# Side-chain swaps in a minibinder against lincosamide nucleotidyltransferase

The starting design was a 93-residue minibinder that sat against lincosamide nucleotidyltransferase A/C/D/E, mostly along the target's loops. All structures and outcomes here came from a structure prediction model, and none was tested experimentally.

Target sequence: MTGDEVVRLLATLADDGIRVWVAGGWAVDALVGRTTRPHGDLDVAVDAAQLPQSLDLLRRAGFAVTVDWSPARLELRHADGRCLDVHPVEFAADGGGVQRGHEGPDFDYAPDGFTSGTIAGASVPCLSARQQLAFRRGYPPRPVDEHDVALLRPLAASAG

Starting design: MSLEEAAAKLLEKYGAVLESVSEVDDPNKYLRPHLRYEGPARVYRFSVEGKGVLLLVEFEDGEIQILNPKAFPEEVFEEIERELFRLYREARR

Backbone model:
């Protein structure tokens, strides 16, 4: 998936009122404001209350559900090879939320876990540096994690 | 002592009790939003008294993931991470 394709997909969802944020590896580049490494699949967080509407829009955009671990997560694939991972978040009143685990522990999103960044020159909603760092705990860092963490740490410290 | 027994004994020091071990074909259902792993994994489910469930996910290449770090105070979880990472790293040799 290219940066232009990412921006177009996000715009499609947002134009229909879907609350959506870039997550995963693309979210690192969104915060840095440039491409720092190759990316494959797109990960997005969506408002869980809007999941049915989101899936309808994605289906009309040519995506089919290939893995359904609802309500925890879904994987979708387009015939042209684009892959999308959807992470439904159940929001709380304080702006934080929970992504349910599938037969396992839930994942917490902090109230300050959501911000905006830049992909292909366009402003996009994305996970904050602190939230992305929180997800990179509990396993030995791979080389790609060392790369991403080195970019995220100064940004998390700056955001205070 | 098997690696499973060593990991369980280590976690028992911190109040985690092994409840089950399972094999899963697609471990991605347990993983954080930015992670992907191919192939099966063994999943060790621990009960942490008053704190919920902790999962230790072991992949075929010997890599591991620990899920639900908030079951412990930050400094305790960091110690658990360090000890488990060392245990599994040494076992892969």
């Amino acid at each position: 998936m290219t940066g232009d394709e990412v921006v177009r997909l996000l715009a499609t969802l947002a134009d229909d009122g879907i609350r959506v944020w870039v997550a995963g590896g693309w979210a690192v580049d969104a915060l840095v404001g440039r491409t720092t490494r190759p990316h494959g699949d797109l990960d997005v967080a969506v408002d869980a209350a809007q999941l049915p509407q989101s899936l309808d829009l994605l289906r009309r955009a040519g995506f089919a559900v290939t893995v359904d671990w609802s309500p925890a997560r879904l994987e979708l694939r387009h015939a042209d090879g684009r892959c999308l991972d959807v992470h439904p978040v159940e929001f709380a009143a304080d702006g934080g939320g929970v992504q349910r685990g599938h037969e396992g522990p839930d994942f917490d999103y902090a109230p300050d876990g959501f911000t905006s960044g830049t992909i292909a020159g366009a402003s996009v909603p994305c996970l904050s540096a602190r939230q992305q760092l929180a997800f990179r705990r509990g396993y030995p860092p791979r080389p790609v994690d060392e790369h991403d963490v080195a970019l995220l740490r100064p940004l998390a410290a700056s955001a205070g | 002592m098997s690696l499973e027994e060593a990991a369980a004994k280590l976690l028992e020091k911190y109040g985690a009790v092994l409840e089950s071990v399972s094999e899963v074909d697609d471990p991605n259902k347990y993983l954080r939003p930015h992670l992907r792993y191919e192939g099966p994994a063994r999943v060790y489910r621990f009960s942490v008294e008053g704190k919920g469930v902790l999962l230790l996910v072991e992949f075929e290449d010997g890599e591991i993931q620990i899920l639900n770090p908030k079951a412990f105070p930050e400094e305790v979880f960091e110690e658990i991470e360090r000890e488990l990472f060392r245990l599994y790293r040494e076992a892969r040799r």

A long binder loop, including positions 26 to 36, ran from target W69 past F107 to F135 and Y139. The binder's fourth strand made a backbone hydrogen bond with target G138, and its second helix lay against target R137 to P140. Other binder side chains reached target E103 to D108.

## The strands

The first variant changed G to K at position 52, where the third-strand glycine had no lasting contact with the target. Predicted affinity rose, and the swap was kept. The lysine made no lasting contact either, but binder F85 and Y88 gained contacts with target P141 and P140, respectively, so the benefit may have been indirect.

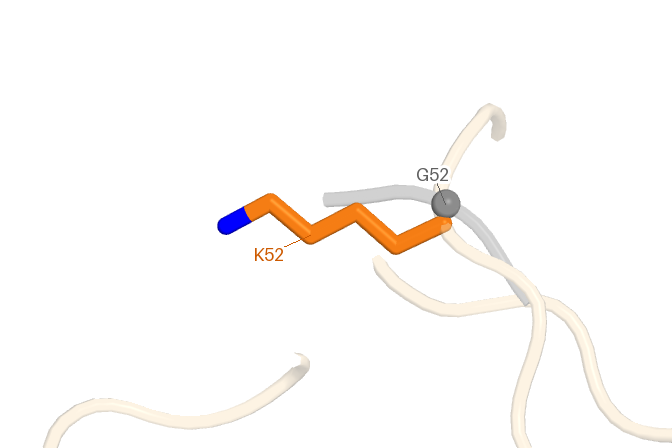
G to K at position 52, with no target residue near enough to draw; close-ups show old side chains in gray, new ones in orange and target residues in blue. These views use one predicted model apiece and draw its polar contacts as dashes; only those that persist from model to model count as bonds in the text.

Next, E to S at position 63 replaced a fourth-strand glutamate that rested against target R142. This variant scored far below the best design so far. The serine lost that contact, probably because it was too short to reach.

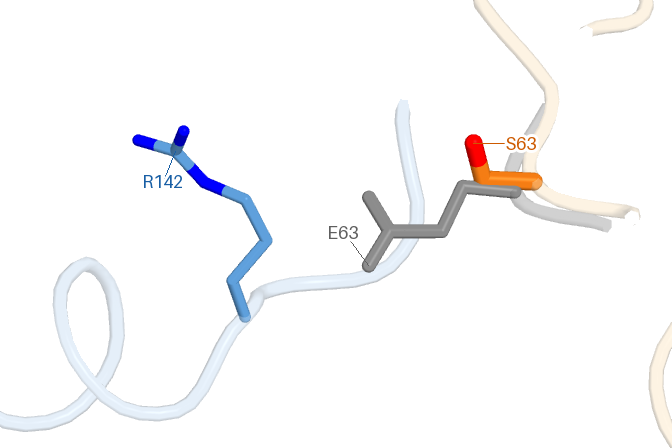
E to S at position 63, beside target R142.

## The long loop and its neighbors

D to Y at position 26 was paired with K to Y at position 70. The aspartate had touched target W69, and the lysine had formed a salt bridge with target D108. The pair was predicted to bind much more weakly. The tyrosines touched the same partners, and Y70 also reached target A134, but the salt bridge was gone. Lost charge or added bulk at either site could have been responsible.

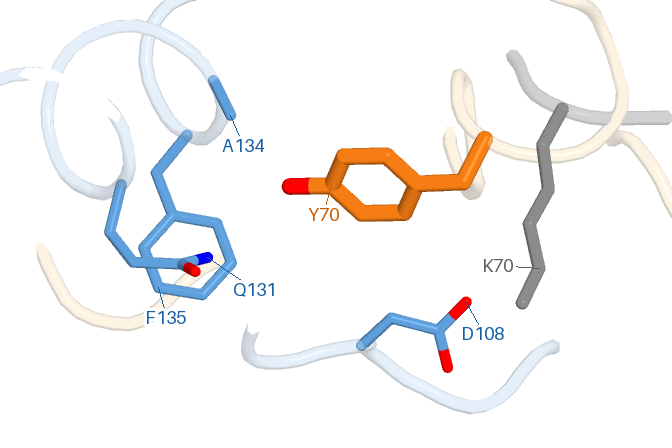
K to Y at position 70, with target D108, A134 and F135.

Another variant combined H to D at position 34 with F to N at position 77. The histidine had nestled among target G24, F135 and R136 and hydrogen-bonded to Y139, while the helix phenylalanine had covered target R137 and G138. Predicted affinity fell sharply. D34 formed a salt bridge with target R136, but N77 lost touch with the target. The new charge pair apparently could not replace the lost packing.

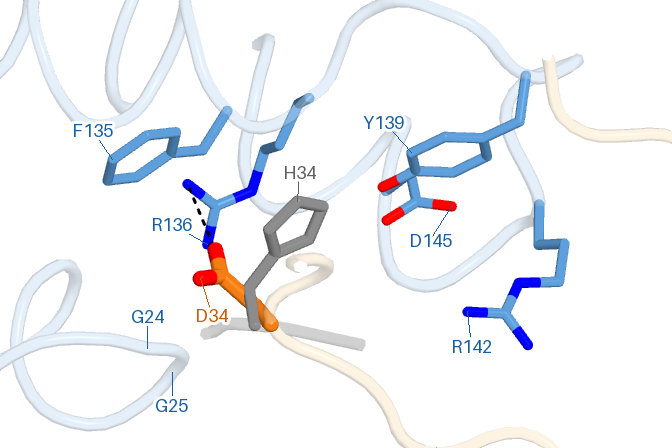
H to D at position 34, among target G24, F135, R136 and Y139.

K to M at position 29 came with L to E at position 55. The lysine had lain against target W69 and H102, and the third-strand leucine against target P105. By the model, binding became much less likely. Methionine kept the lysine's partners, whereas glutamate only grazed target G104 and P105. A charge may have suited the nonpolar proline ring poorly, though neither swap was tested alone.

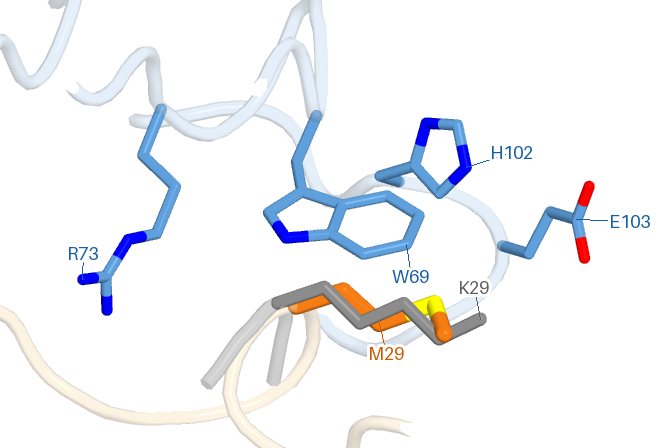
K to M at position 29, near target W69, H102 and E103.

The next swaps were R to P at position 32 and H to S at position 34. The arginine had touched target F107, F135 and Y139 and hydrogen-bonded to the target backbone at F135 and R137; the histidine still sat among target G24, F135, R136 and Y139. The variant scored above the best design so far, and both swaps were carried forward. P32 lay against target F107 and F135, and S34 against target R136. Proline may have stiffened the loop while offering the aromatic rings a nonpolar surface, but its contribution was not isolated.

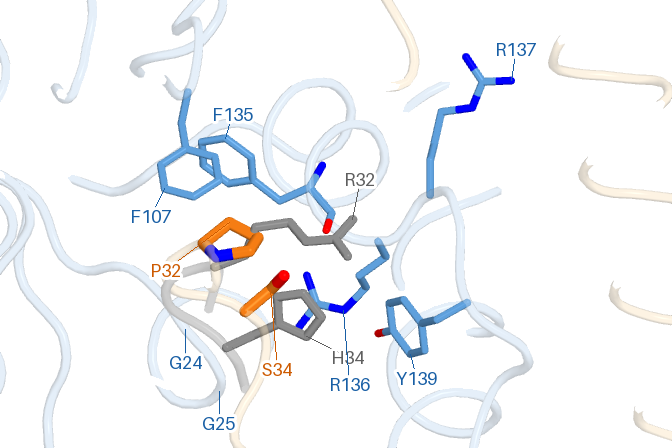
R to P at position 32 and H to S at position 34, with target F107, F135 and R136.

K to D at position 29 revisited the lysine beside target W69 and H102, while Q to L at position 65 replaced a strand glutamine that touched target Y139 and hydrogen-bonded to the backbone of target R137. Predicted affinity fell steeply. D29 gained hydrogen bonds to the target backbone from H102 to G104, and L65 kept only the Y139 contact. The lost glutamine bond, or a negative charge beside target E103, may have outweighed those gains.

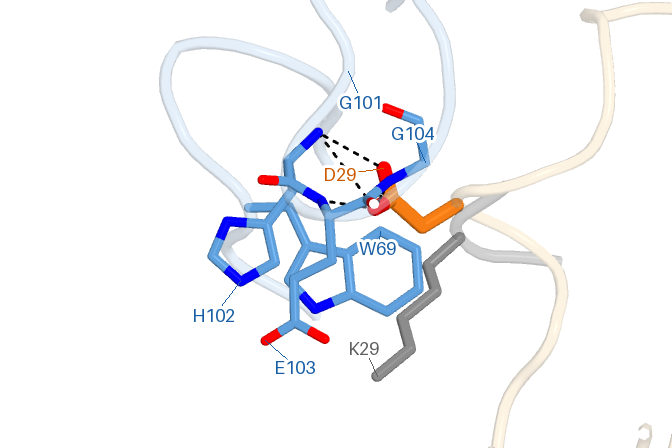
K to D at position 29, with target W69 and H102 to G104.

L to I at position 35, where leucine touched target Y139, was tried with D to R at position 61, a loop site with no stable target contact. The result was predicted to bind more tightly and became the best design so far. I35 still touched target Y139, and R61 found no steady partner, so these contacts did not explain the gain.

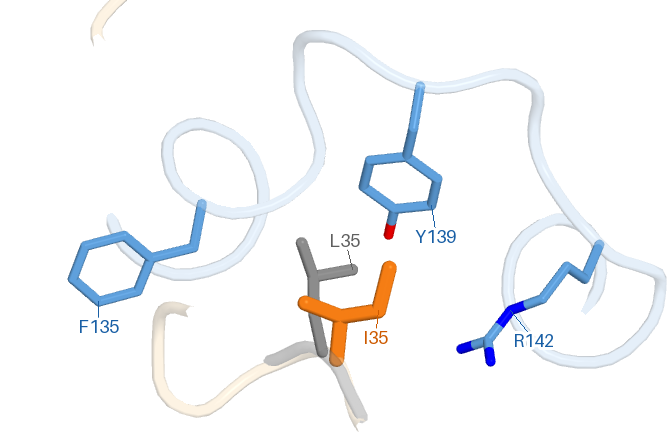
L to I at position 35, with target F135, Y139 and R142.

S to F at position 34 accompanied R to Q at position 36. The serine had touched target R136 and hydrogen-bonded to the backbone of target F135; the arginine, though near target R73, had formed salt bridges with target E75 and D85. This variant scored below the best design so far. F34 reached target A23, G24, D43, L127 and F135, but Q36 only brushed the acidic residues. The extra packing probably failed to repay the lost polar contacts.

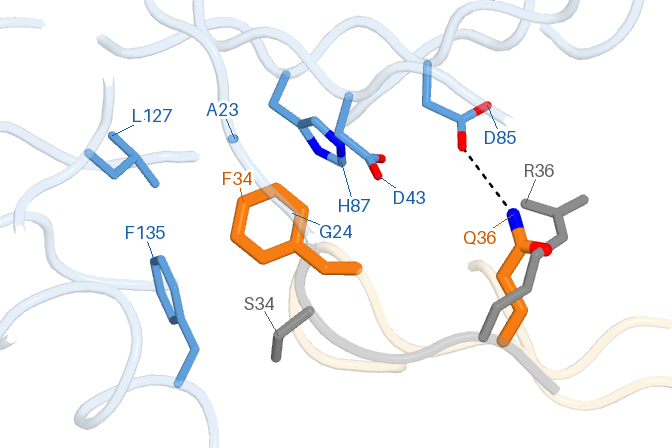
S to F at position 34 and R to Q at position 36, with target A23, G24, D43, D85 and F135.

A single swap, N to L at position 68, replaced a loop asparagine resting on target P105. Predicted affinity was essentially unchanged, and the swap was not kept. Leucine only skimmed the proline, suggesting that this contact mattered little.

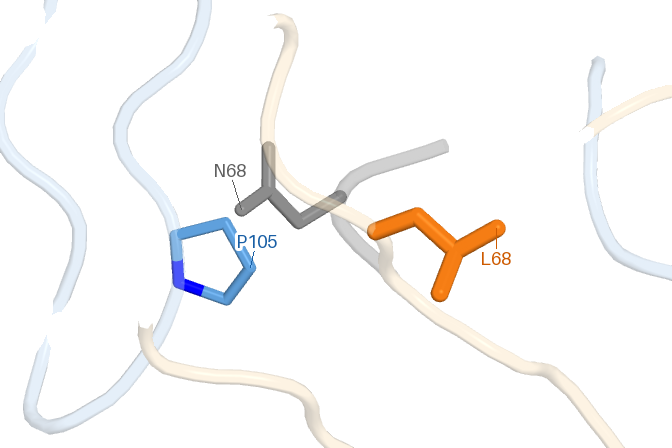
N to L at position 68, beside target P105.

S to H at position 34, where serine met target F135 and R136, was combined with L to I at position 56, a strand site without lasting target contact. The variant scored about level with the best design so far and was set aside. Histidine regained its earlier contacts, including the hydrogen bond to target Y139, while I56 stayed out of the interface. Serine and histidine thus seemed comparably suited to position 34.

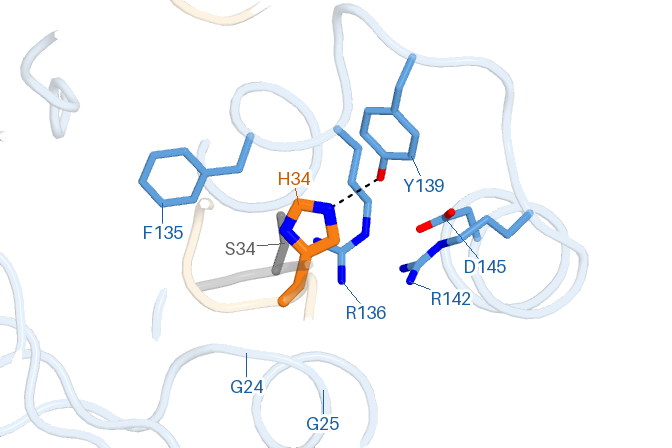
S to H at position 34, among target G24, F135, R136 and Y139.

## Around the target's R137 to R142 loop

D to Y at position 26 was tried again, now with F to W at position 85. The aspartate had hydrogen-bonded to target W69, and the helix phenylalanine had spanned target Y139, P140 and P141. The model rated this design much less likely to bind. Y26 touched target W69 without the hydrogen bond, W85 no longer met target Y139, and binder R36 traded its salt bridge with target E75 for one with target D41. Either larger side chain may have disturbed the fit.

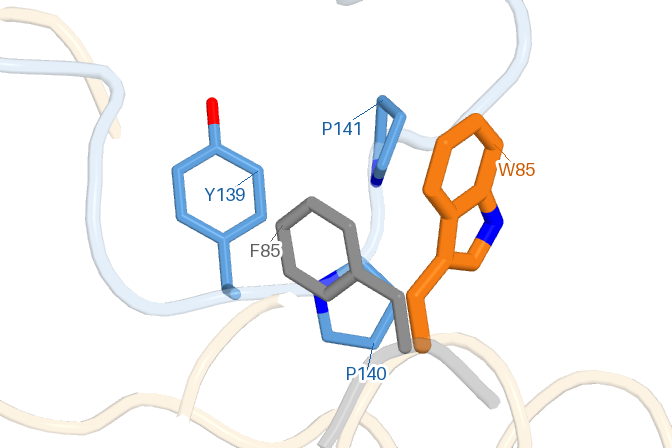
F to W at position 85, with target Y139, P140 and P141.

Y to H at position 37 replaced a loop tyrosine with no regular target partner, and E to Q at position 63 replaced the glutamate against target R142. Predicted affinity rose, and both swaps were retained. H37 remained off the target, while Q63 kept the R142 contact, suggesting that length mattered more there than charge. Binder R45 also regained a hydrogen bond to the backbone of target E103, but the source of the gain was unclear.

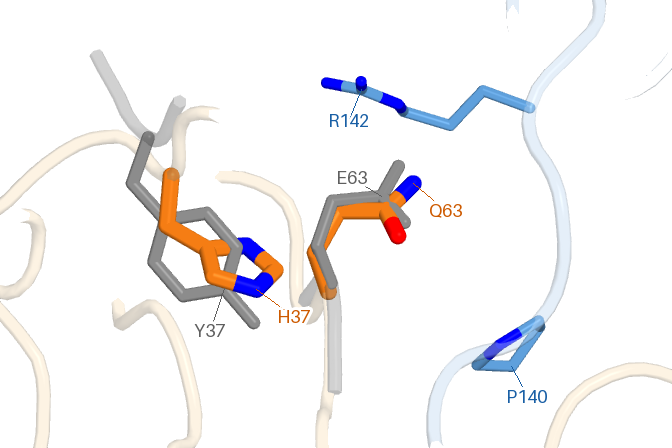
E to Q at position 63 and Y to H at position 37, with target P140 and R142.

S to V at position 34 was paired with F to E at position 77. The serine had met target F135 and R136, and the phenylalanine target R137 and G138. The variant scored far below the best design so far. Valine kept both neighbors but lost the hydrogen bond to the target F135 backbone. E77 and binder E81 formed salt bridges with target R137, while binder Q65 and E74 lost their bonds to it, plausibly a poor exchange.

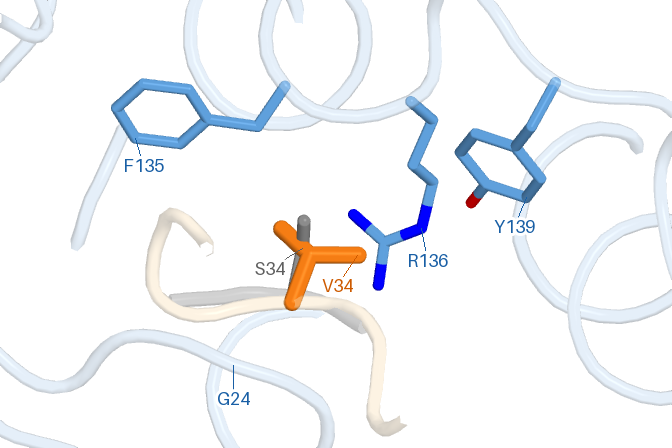
S to V at position 34, among target G24, F135, R136 and Y139.

F to E at position 77, again removing the ring from target R137 and G138, was also combined with R to W at position 61, where arginine had sat near the like-charged target R142. Much weaker binding was predicted. W61 made no lasting contact, and the bonds around target R137 rearranged as before. The repeated pattern pointed to the glutamate, although it was never tested alone.

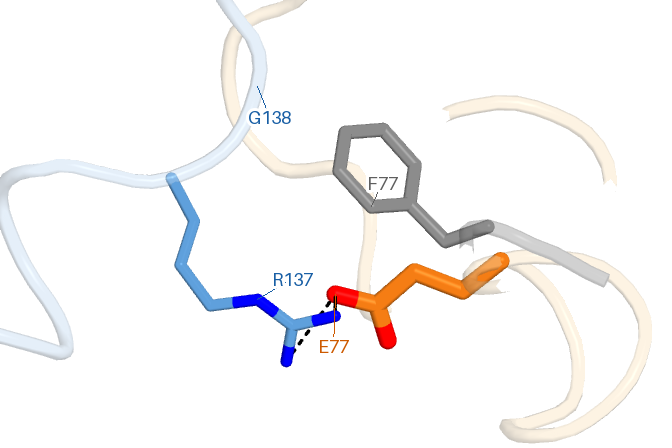
F to E at position 77, with target R137 and G138.

## The interface as a whole

The best design overall carried K52, P32, S34, I35, R61, H37 and Q63. It scored far above the starting design, and its interface was predicted with confidence.

Final design: MSLEEAAAKLLEKYGAVLESVSEVDDPNKYLPPSIRHEGPARVYRFSVEGKKVLLLVEFERGQIQILNPKAFPEEVFEEIERELFRLYREARR

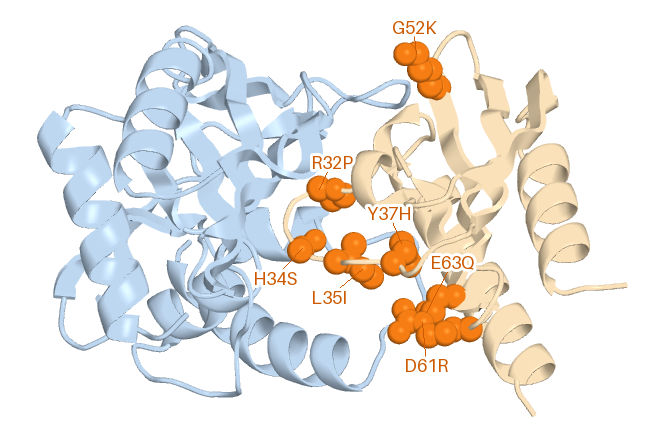
The final complex, with the target in pale blue, the binder in pale orange and the changed side chains as orange spheres.

The predictions favored a binder that held the target's R137 to R142 loop through the backbone at position 66, glutamines at 63 and 65, and phenylalanines at 77 and 85. In the long binder loop, they favored proline at 32 against target F107 and F135, serine or histidine at 34, and a branched nonpolar residue at 35 against target Y139. The best-scoring designs also kept K29 against target W69 and H102, and positive charges at 36 and 70 facing the target's acidic residues.

The predictions disfavored shortening position 63 to serine. On the less direct evidence of paired swaps, they also disfavored polar replacements at 77, acids at 29, 34 or 55, nonpolar residues at 34 or 65, tyrosine at 26 or 70, and tryptophan at 85. New salt bridges and hydrogen bonds did not raise predicted affinity in the variants that gave up the F77 packing or the Q65 hydrogen bond.